Interviewer: What are we starting with, and how does it sit?

Designer: The target is a DUF2087 domain-containing protein from an unclassified Micromonospora, possibly just one domain of it. The binder is a nanobody, numbered sequentially along its chain rather than by an antibody scheme, and at the outset it has no reliably predicted position on the target. Every structure and effect here comes from computer prediction, not measurement.

Target: MTRYLAADPIVNYHGTLTAWHGMFRVTNNYGTRLALRDPWGNRITCRAGSATVVDMPRLTESRAEVLLLLWNRTVGRVPDTRTRNWLLDQKLIEAVEDRDGFYRLTRLGVMAMDSVYRWHR

Starting design: QVQLVESGGGLVQAGGSLRLSCAASGISIRLYTMAWYRQDPGKQRALVARISLLGSTSYDDSVKGRFTISRDNAKNTVHLQMNSLKPEDTAVYYCNAEDILTRENYWGQGTQVTVSS

In silico complex, binder last:
Amino acid sequence: MTRYLAADPIVNYHGTLTAWHGMFRVTNNYGTRLALRDPWGNRITCRAGSATVVDMPRLTESRAEVLLLLWNRTVGRVPDTRTRNWLLDQKLIEAVEDRDGFYRLTRLGVMAMDSVYRWHR
Amino acid sequence: QVQLVESGGGLVQAGGSLRLSCAASGISIRLYTMAWYRQDPGKQRALVARISLLGSTSYDDSVKGRFTISRDNAKNTVHLQMNSLKPEDTAVYYCNAEDILTRENYWGQGTQVTVSS
């Protein structure tokens, strides 16, 4: 049986604060308004209609741990072939040009990691 | 230089409790899978308890319900709470840190636990 981690929703903010357009984790849902945070600590609040849910791949513990380690190390190897191939297929990691066998997070990979990491901090 | 230092071992009567501690330096344990192993004379080290980066735990069947592994990333320590101790729990206990990407392992020097009947 595969166990998936609980994850906060990820949304794409497209509201009137155009400098803030992009992906955020929903930290609080007040109904008509949302509190949002990104992995770098920026926080905004917005009308619920200013954000659209992003369909995120669900993570098992092993998948999330690899993303966390790559986040902290910028680049790294991923020895487990099944995990590596899944992360590549979901576009959560990418190969590093000119460094055979090394990977880094994509933007989507950063958001996937952030969606699950907060409750383990 | 990476160093894991165990403490809290000793002699205790059957039914008693001990709390083992592992203080790490030279690494941040938040990035490692931490574990406790035991070693009996003439045998290879055997896994007792493991705690992942995200806090998921697993235990050898012989200690489930009696032992609890925990981590305190802020203090850079790992603990093994050992309750309802039995004479067969007597062994040298080792702290282990594993990097799941490189597969490097770091070990402490061990702490003796002796449970008398």

Interviewer: The first variant pairs Ser52Lys with Leu54Asp in CDR2, the nanobody's second binding loop. What happens?

Designer: The pair is expected to hurt. It introduces opposite charges and removes a hydrophobic side chain, but with both designs placed uncertainly, no contact explains the result.

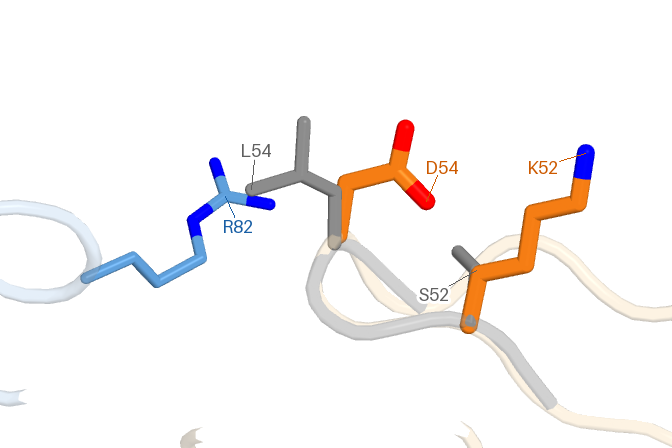
Ser52Lys and Leu54Asp near target Arg82, with the old binder laid onto the new pose; in close-ups, old side chains are gray, new ones orange and target residues blue. The close-ups each come from a single predicted structure, whose polar contacts are dashed; the discussion ignores those that don't recur across predictions.

Interviewer: What about Leu54Asn alone?

Designer: That is expected to hurt too. Asparagine is close to leucine in size but polar. Hydrophobic character may matter here, though there is no dependable pose to show why.

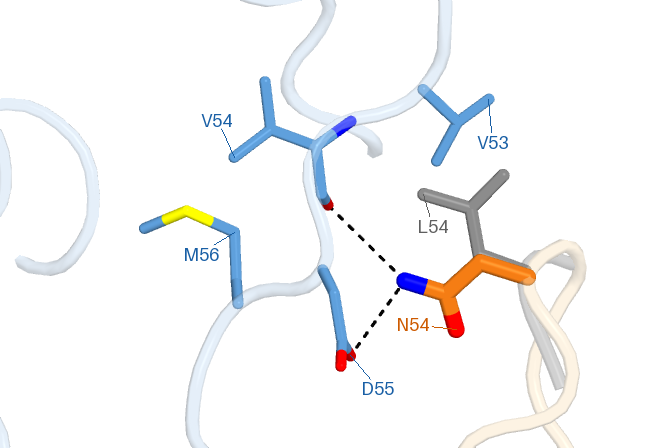
Leu54Asn near target Val53, Val54, Asp55 and Met56, with the old binder laid onto the new pose.

Interviewer: And Leu31Lys in CDR1 with Asp99Asn in CDR3?

Designer: Together they are expected to hurt. They make the nanobody more positive, adding a lysine and neutralizing an acid, and its placement stays unresolved.

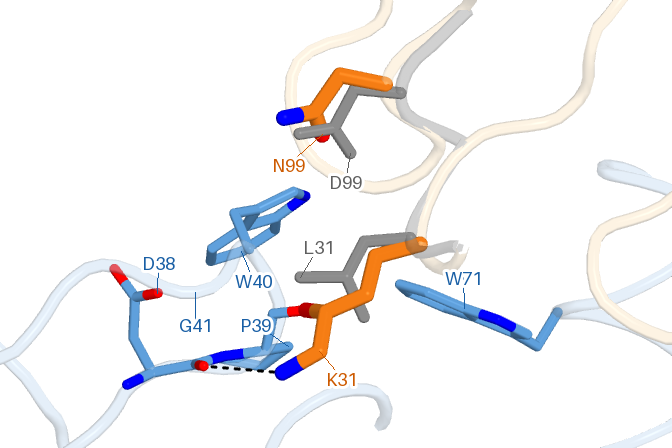
Leu31Lys and Asp99Asn near target Asp38, Trp40 and Trp71, with the old binder laid onto the new pose.

Interviewer: Suppose Leu31Lys comes with Leu54His?

Designer: Again the swaps are expected to hurt. Two leucines give way to more polar side chains, with no trustworthy contacts to say which loss matters.

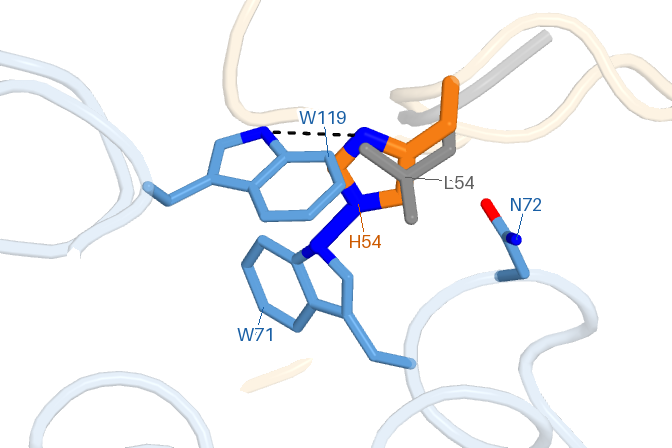
Leu54His near target Trp71, Asn72 and Trp119, with the old binder laid onto the new pose.

Interviewer: How do Ser52Asp and Gly55Thr fare?

Designer: They are expected to hurt. Replacing glycine restricts how a loop can turn, and aspartate adds negative charge, but the pose is too uncertain to blame either.

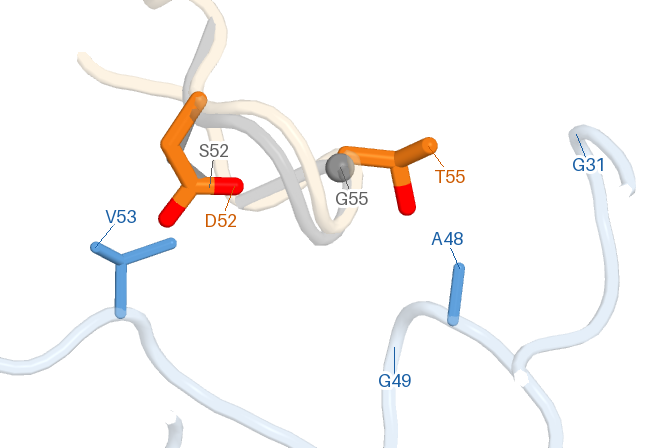
Ser52Asp and Gly55Thr near target Gly31, Ala48, Gly49 and Val53, with the old binder laid onto the new pose.

Interviewer: What of Asp99Thr with Arg103Met?

Designer: Removing those two CDR3 charges is expected to hurt. The nanobody still finds no settled position, so the starting sequence remains the working design.

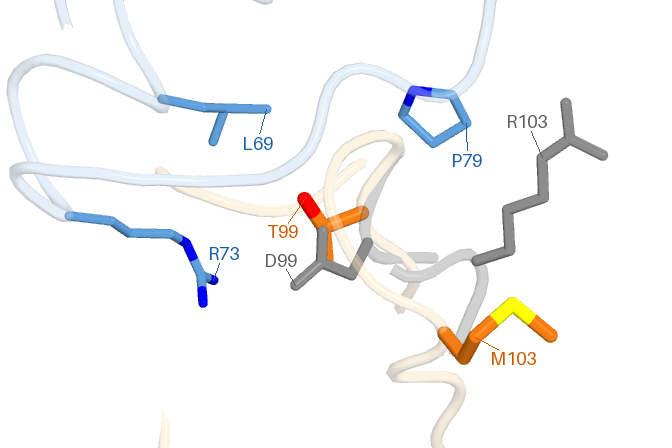
Asp99Thr and Arg103Met near target Leu69, Arg73 and Pro79.

Interviewer: What do Leu54Phe and Arg103Glu do?

Designer: They are expected to help, and both enter the working design. A credible pose now appears. The nanobody's Phe54 rests against target Leu5 and the helix residues Glu61, Ala64, Glu65 and His120, while its Glu103 only grazes target Pro79. A broad, flat ring can cover small hydrophobic groups and the carbon stems of glutamates. That suggests an anchoring role for phenylalanine, although the charge reversal may also contribute.

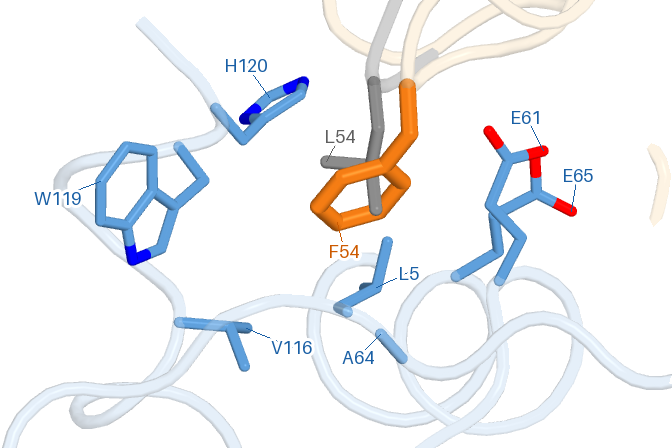
Leu54Phe among target Leu5, Glu61, Ala64, Glu65, Val116, Trp119 and His120.

Interviewer: And Asn105His, toward the end of CDR3?

Designer: This swap is expected to help, and it is kept. Neither side chain makes lasting contact with the target, so the contacts leave the gain unexplained.

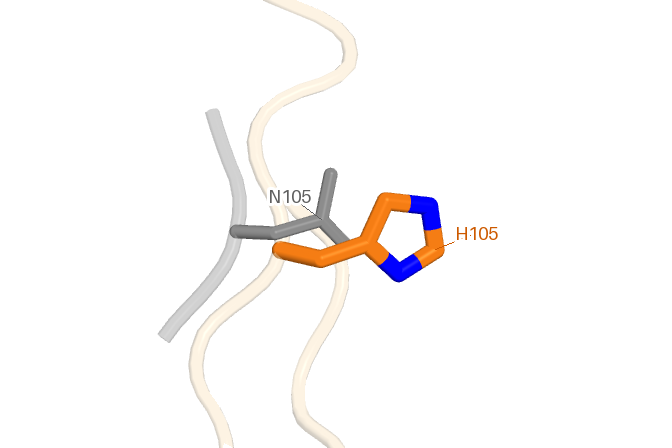
Asn105His, with no target residue close enough to be drawn.

Interviewer: How about Arg30Tyr in CDR1 together with Glu103Val?

Designer: That combination is expected to hurt. The nanobody's Tyr30 hydrogen-bonds to target Asn72, as Arg30 does, and Val103 lies more fully against target Pro79 than the glutamate. Nothing obvious is lost, so these contacts do not account for the setback. The working design keeps Arg30 and Glu103.

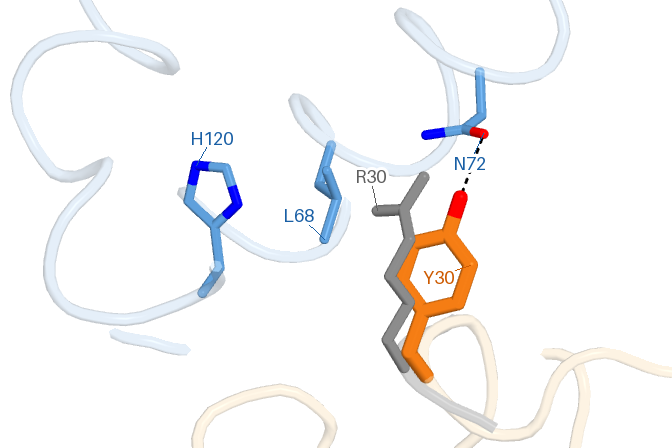
Arg30Tyr near target Leu68, Asn72 and His120.

Interviewer: What comes of Ile100Tyr and Leu101Val in CDR3?

Designer: They are expected to hurt badly. In the working design, both residues cover target Leu69, and Ile100 also meets target Glu65. With the swaps, the pose becomes unreliable. One side chain grows and the other shrinks, which could spoil a close hydrophobic fit against the helix, though their effects cannot be separated.

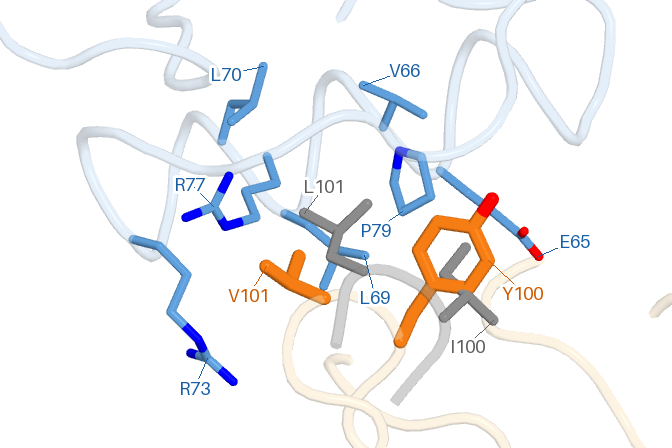
Ile100Tyr and Leu101Val near target Glu65, Val66, Leu69, Leu70 and Arg73.

Interviewer: And Thr33Val in CDR1 with Glu103Tyr?

Designer: These are expected to help, and both are carried forward. The nanobody's Tyr103 settles against Pro79, in a target loop that glutamate merely brushes. Aromatic rings often pair well with proline's ring, which is a plausible reason. Position 33 has no consistent target contact before or after, but valine could support the binder's own loops, so tyrosine cannot take sole credit.

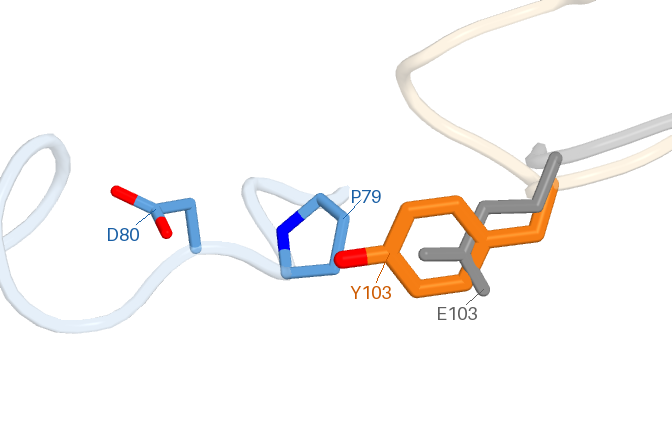
Glu103Tyr beside target Pro79 and Asp80.

Interviewer: What does Ser52Arg do by itself?

Designer: It is expected to help, and it joins the working design. The nanobody's Ser52 hydrogen-bonds to target Glu61, whereas arginine lies along that glutamate and forms a salt bridge with target Glu65. Nearby, binder Ser56 gains a hydrogen bond to Glu61, while the backbone of binder Leu53 loses one to Glu65. A long, positive side chain seems to suit this acidic stretch.

Interviewer: Doesn't the earlier lysine at that position argue otherwise?

Designer: It comes with Leu54Asp, in a design without a settled pose, so it says little about positive charge alone.

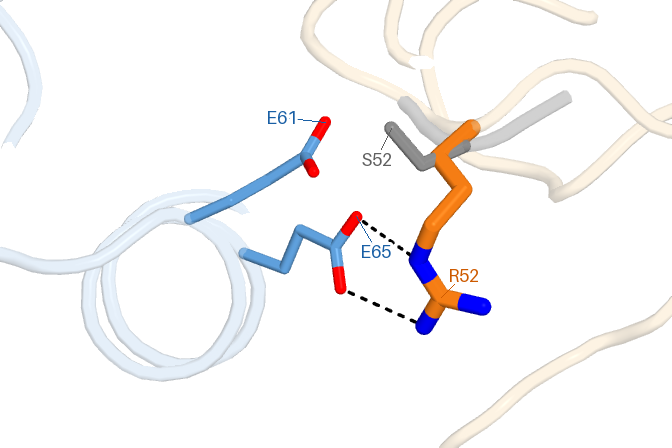
Ser52Arg beside target Glu61 and Glu65.

Interviewer: What is the effect of Phe54Val with Asp99Gln?

Designer: The pair is expected to hurt a great deal. In the working design, Phe54 now touches target Leu68, Val116 and Trp119 as well as its earlier partners, and Asp99 forms a salt bridge with target Arg73. Valine is too small to span the ring's patch, and glutamine lacks the charge for that bridge. Either could explain why the variant has no dependable pose.

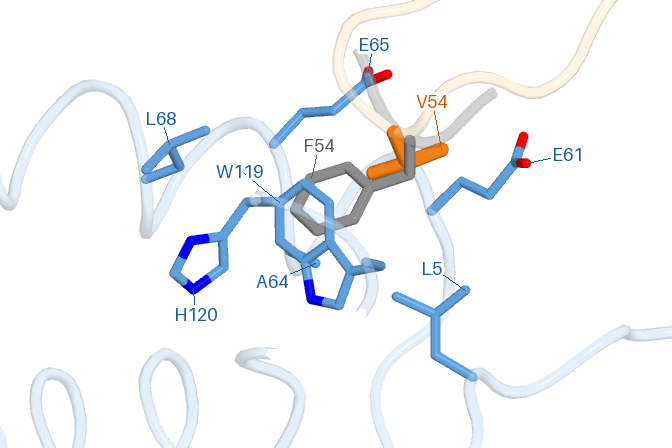
Phe54Val among target Leu5, Glu61, Ala64, Glu65, Leu68, Trp119 and His120.

Interviewer: And Leu53Asn with Phe54Arg?

Designer: These are expected to hurt severely. The nanobody's Leu53 normally lies over target Glu65 and Leu69, next to the patch Phe54 covers. With both replaced, the placement turns uncertain. Despite the nearby glutamates, much of this surface is hydrophobic, and burying an amide and a charge there is probably costly.

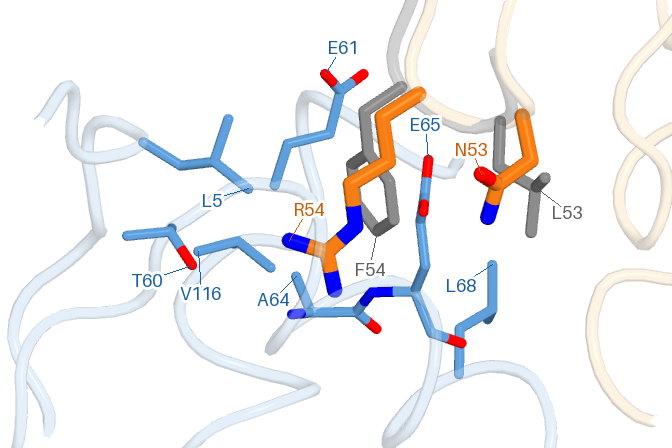
Leu53Asn and Phe54Arg near target Leu5, Glu61, Ala64, Glu65 and Leu68, with the variant laid onto the earlier design's pose.

Interviewer: What if the swaps are Leu53Asp and Asp99Ile?

Designer: They are expected to hurt heavily, and the pose is again unreliable. In the working arrangement, Asp53 would put a negative charge beside target Glu65 and strip hydrophobic cover from target Leu69. Meanwhile, Ile99 cannot form the salt bridge to target Arg73. Both are plausible causes.

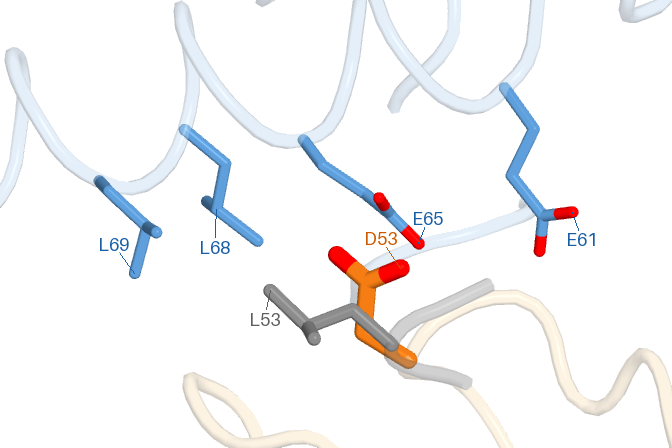
Leu53Asp near target Glu61, Glu65, Leu68 and Leu69, with the variant laid onto the earlier design's pose.

Interviewer: How does Ser56Tyr do, in CDR2?

Designer: It is expected to hurt. The nanobody's Ser56 hydrogen-bonds to target Glu61 through both its backbone and its side chain. Tyrosine simply leans on that glutamate. It has a hydroxyl too, but presumably holds it too far out to take over from serine.

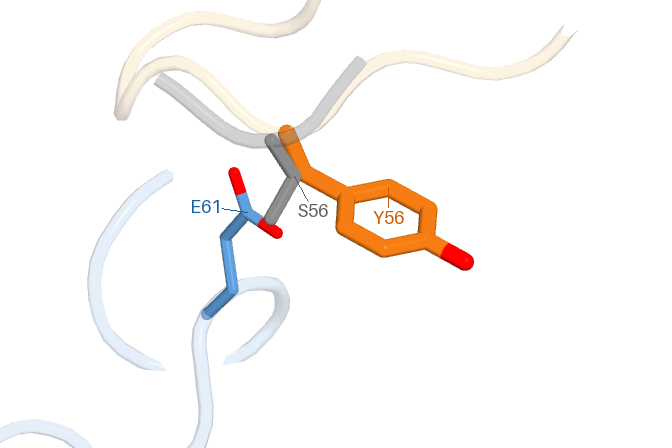
Ser56Tyr beside target Glu61.

Interviewer: And Ser56Trp combined with Tyr103Phe?

Designer: That variant is expected to hurt markedly. Its Trp56 touches target Arg3 and Glu61 but gives up serine's hydrogen bonds. Its Phe103 still rests on target Pro79, as tyrosine does. The visible loss is at position 56, though the missing tyrosine hydroxyl may matter too.

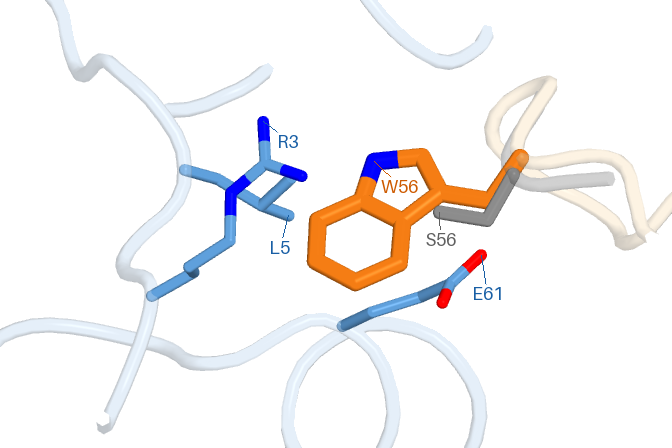
Ser56Trp near target Arg3, Leu5 and Glu61.

Interviewer: What about Arg52Asn and Leu53Lys?

Designer: They are expected to hurt sharply, and no convincing pose remains. Asparagine cannot reproduce Arg52's salt bridge to target Glu65, and lysine puts a charge where Leu53 covers target Leu69. Moving the positive charge one place along the loop apparently does not preserve the fit.

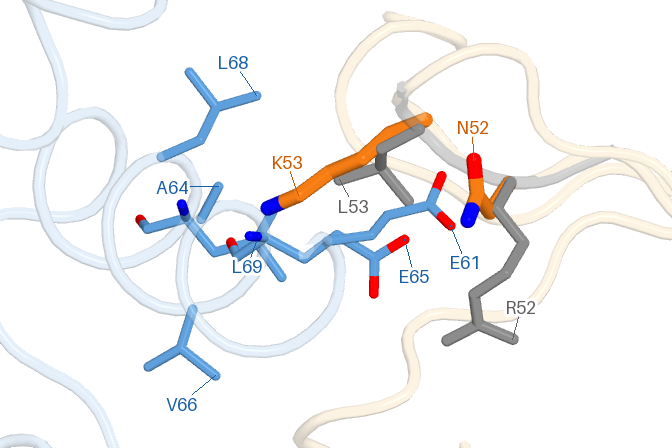
Arg52Asn and Leu53Lys near target Glu61, Glu65, Leu68 and Leu69, with the variant laid onto the earlier design's pose.

Interviewer: And Ser56Met?

Designer: Methionine is expected to hurt. It reaches target Arg3 and Glu61, but like the two aromatic replacements it lacks serine's hydrogen bonds. Here, touching more surface seems a poor exchange for well-placed polar contacts.

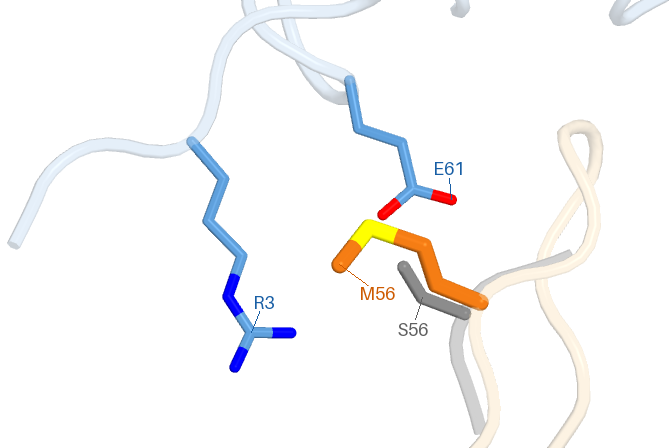
Ser56Met beside target Arg3 and Glu61.

Interviewer: Which design comes out best overall?

Designer: The working design carrying Thr33Val, Ser52Arg, Leu54Phe, Arg103Tyr and Asn105His, with position 103 changing by way of glutamate. It is predicted to bind far better than the start, and its modelled interface is confident.

Final design: QVQLVESGGGLVQAGGSLRLSCAASGISIRLYVMAWYRQDPGKQRALVARIRLFGSTSYDDSVKGRFTISRDNAKNTVHLQMNSLKPEDTAVYYCNAEDILTYEHYWGQGTQVTVSS

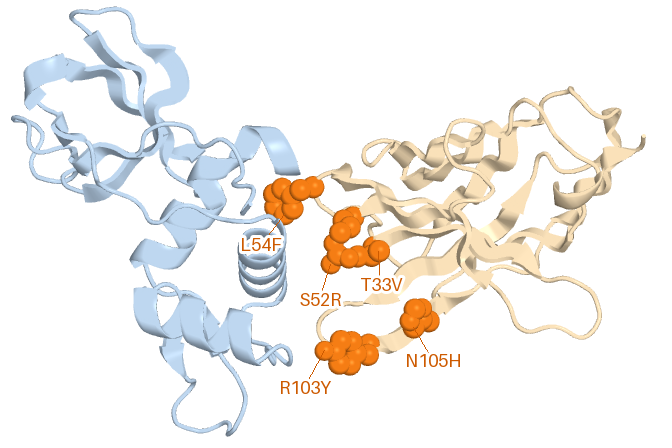
The whole final complex, with the target pale blue, the binder pale orange and side chains that differ from the start as orange spheres.

Interviewer: So what does this target want from a binder?

Designer: The predictions favor hydrophobic cover along the target helix from Glu61 to Arg73, with polar partners at either end. Binder Phe54 makes the broadest contact, reaching from that helix to target Leu5, Val116, Trp119 and His120. Binder Leu31, Leu53, Ile100 and Leu101 gather around target Leu69, and Tyr103 supplies a ring against target Pro79.

At the acidic end, they favor a long, positive Arg52 for target Glu65 and a small, hydrogen-bonding Ser56 for target Glu61. At the other end, binder Asp99 pairs with target Arg73, and Arg30 hydrogen-bonds to target Asn72. Binder Val33 and His105 are retained without a clear contact role.

They argue against bulk at binder position 56, polar or charged replacements at 53, and small or polar ones at 54. They also discourage removing the acid at 99 or reshaping 100 and 101. Much of that caution rests on paired swaps, so it is firmest at position 56, where single swaps isolate the effect.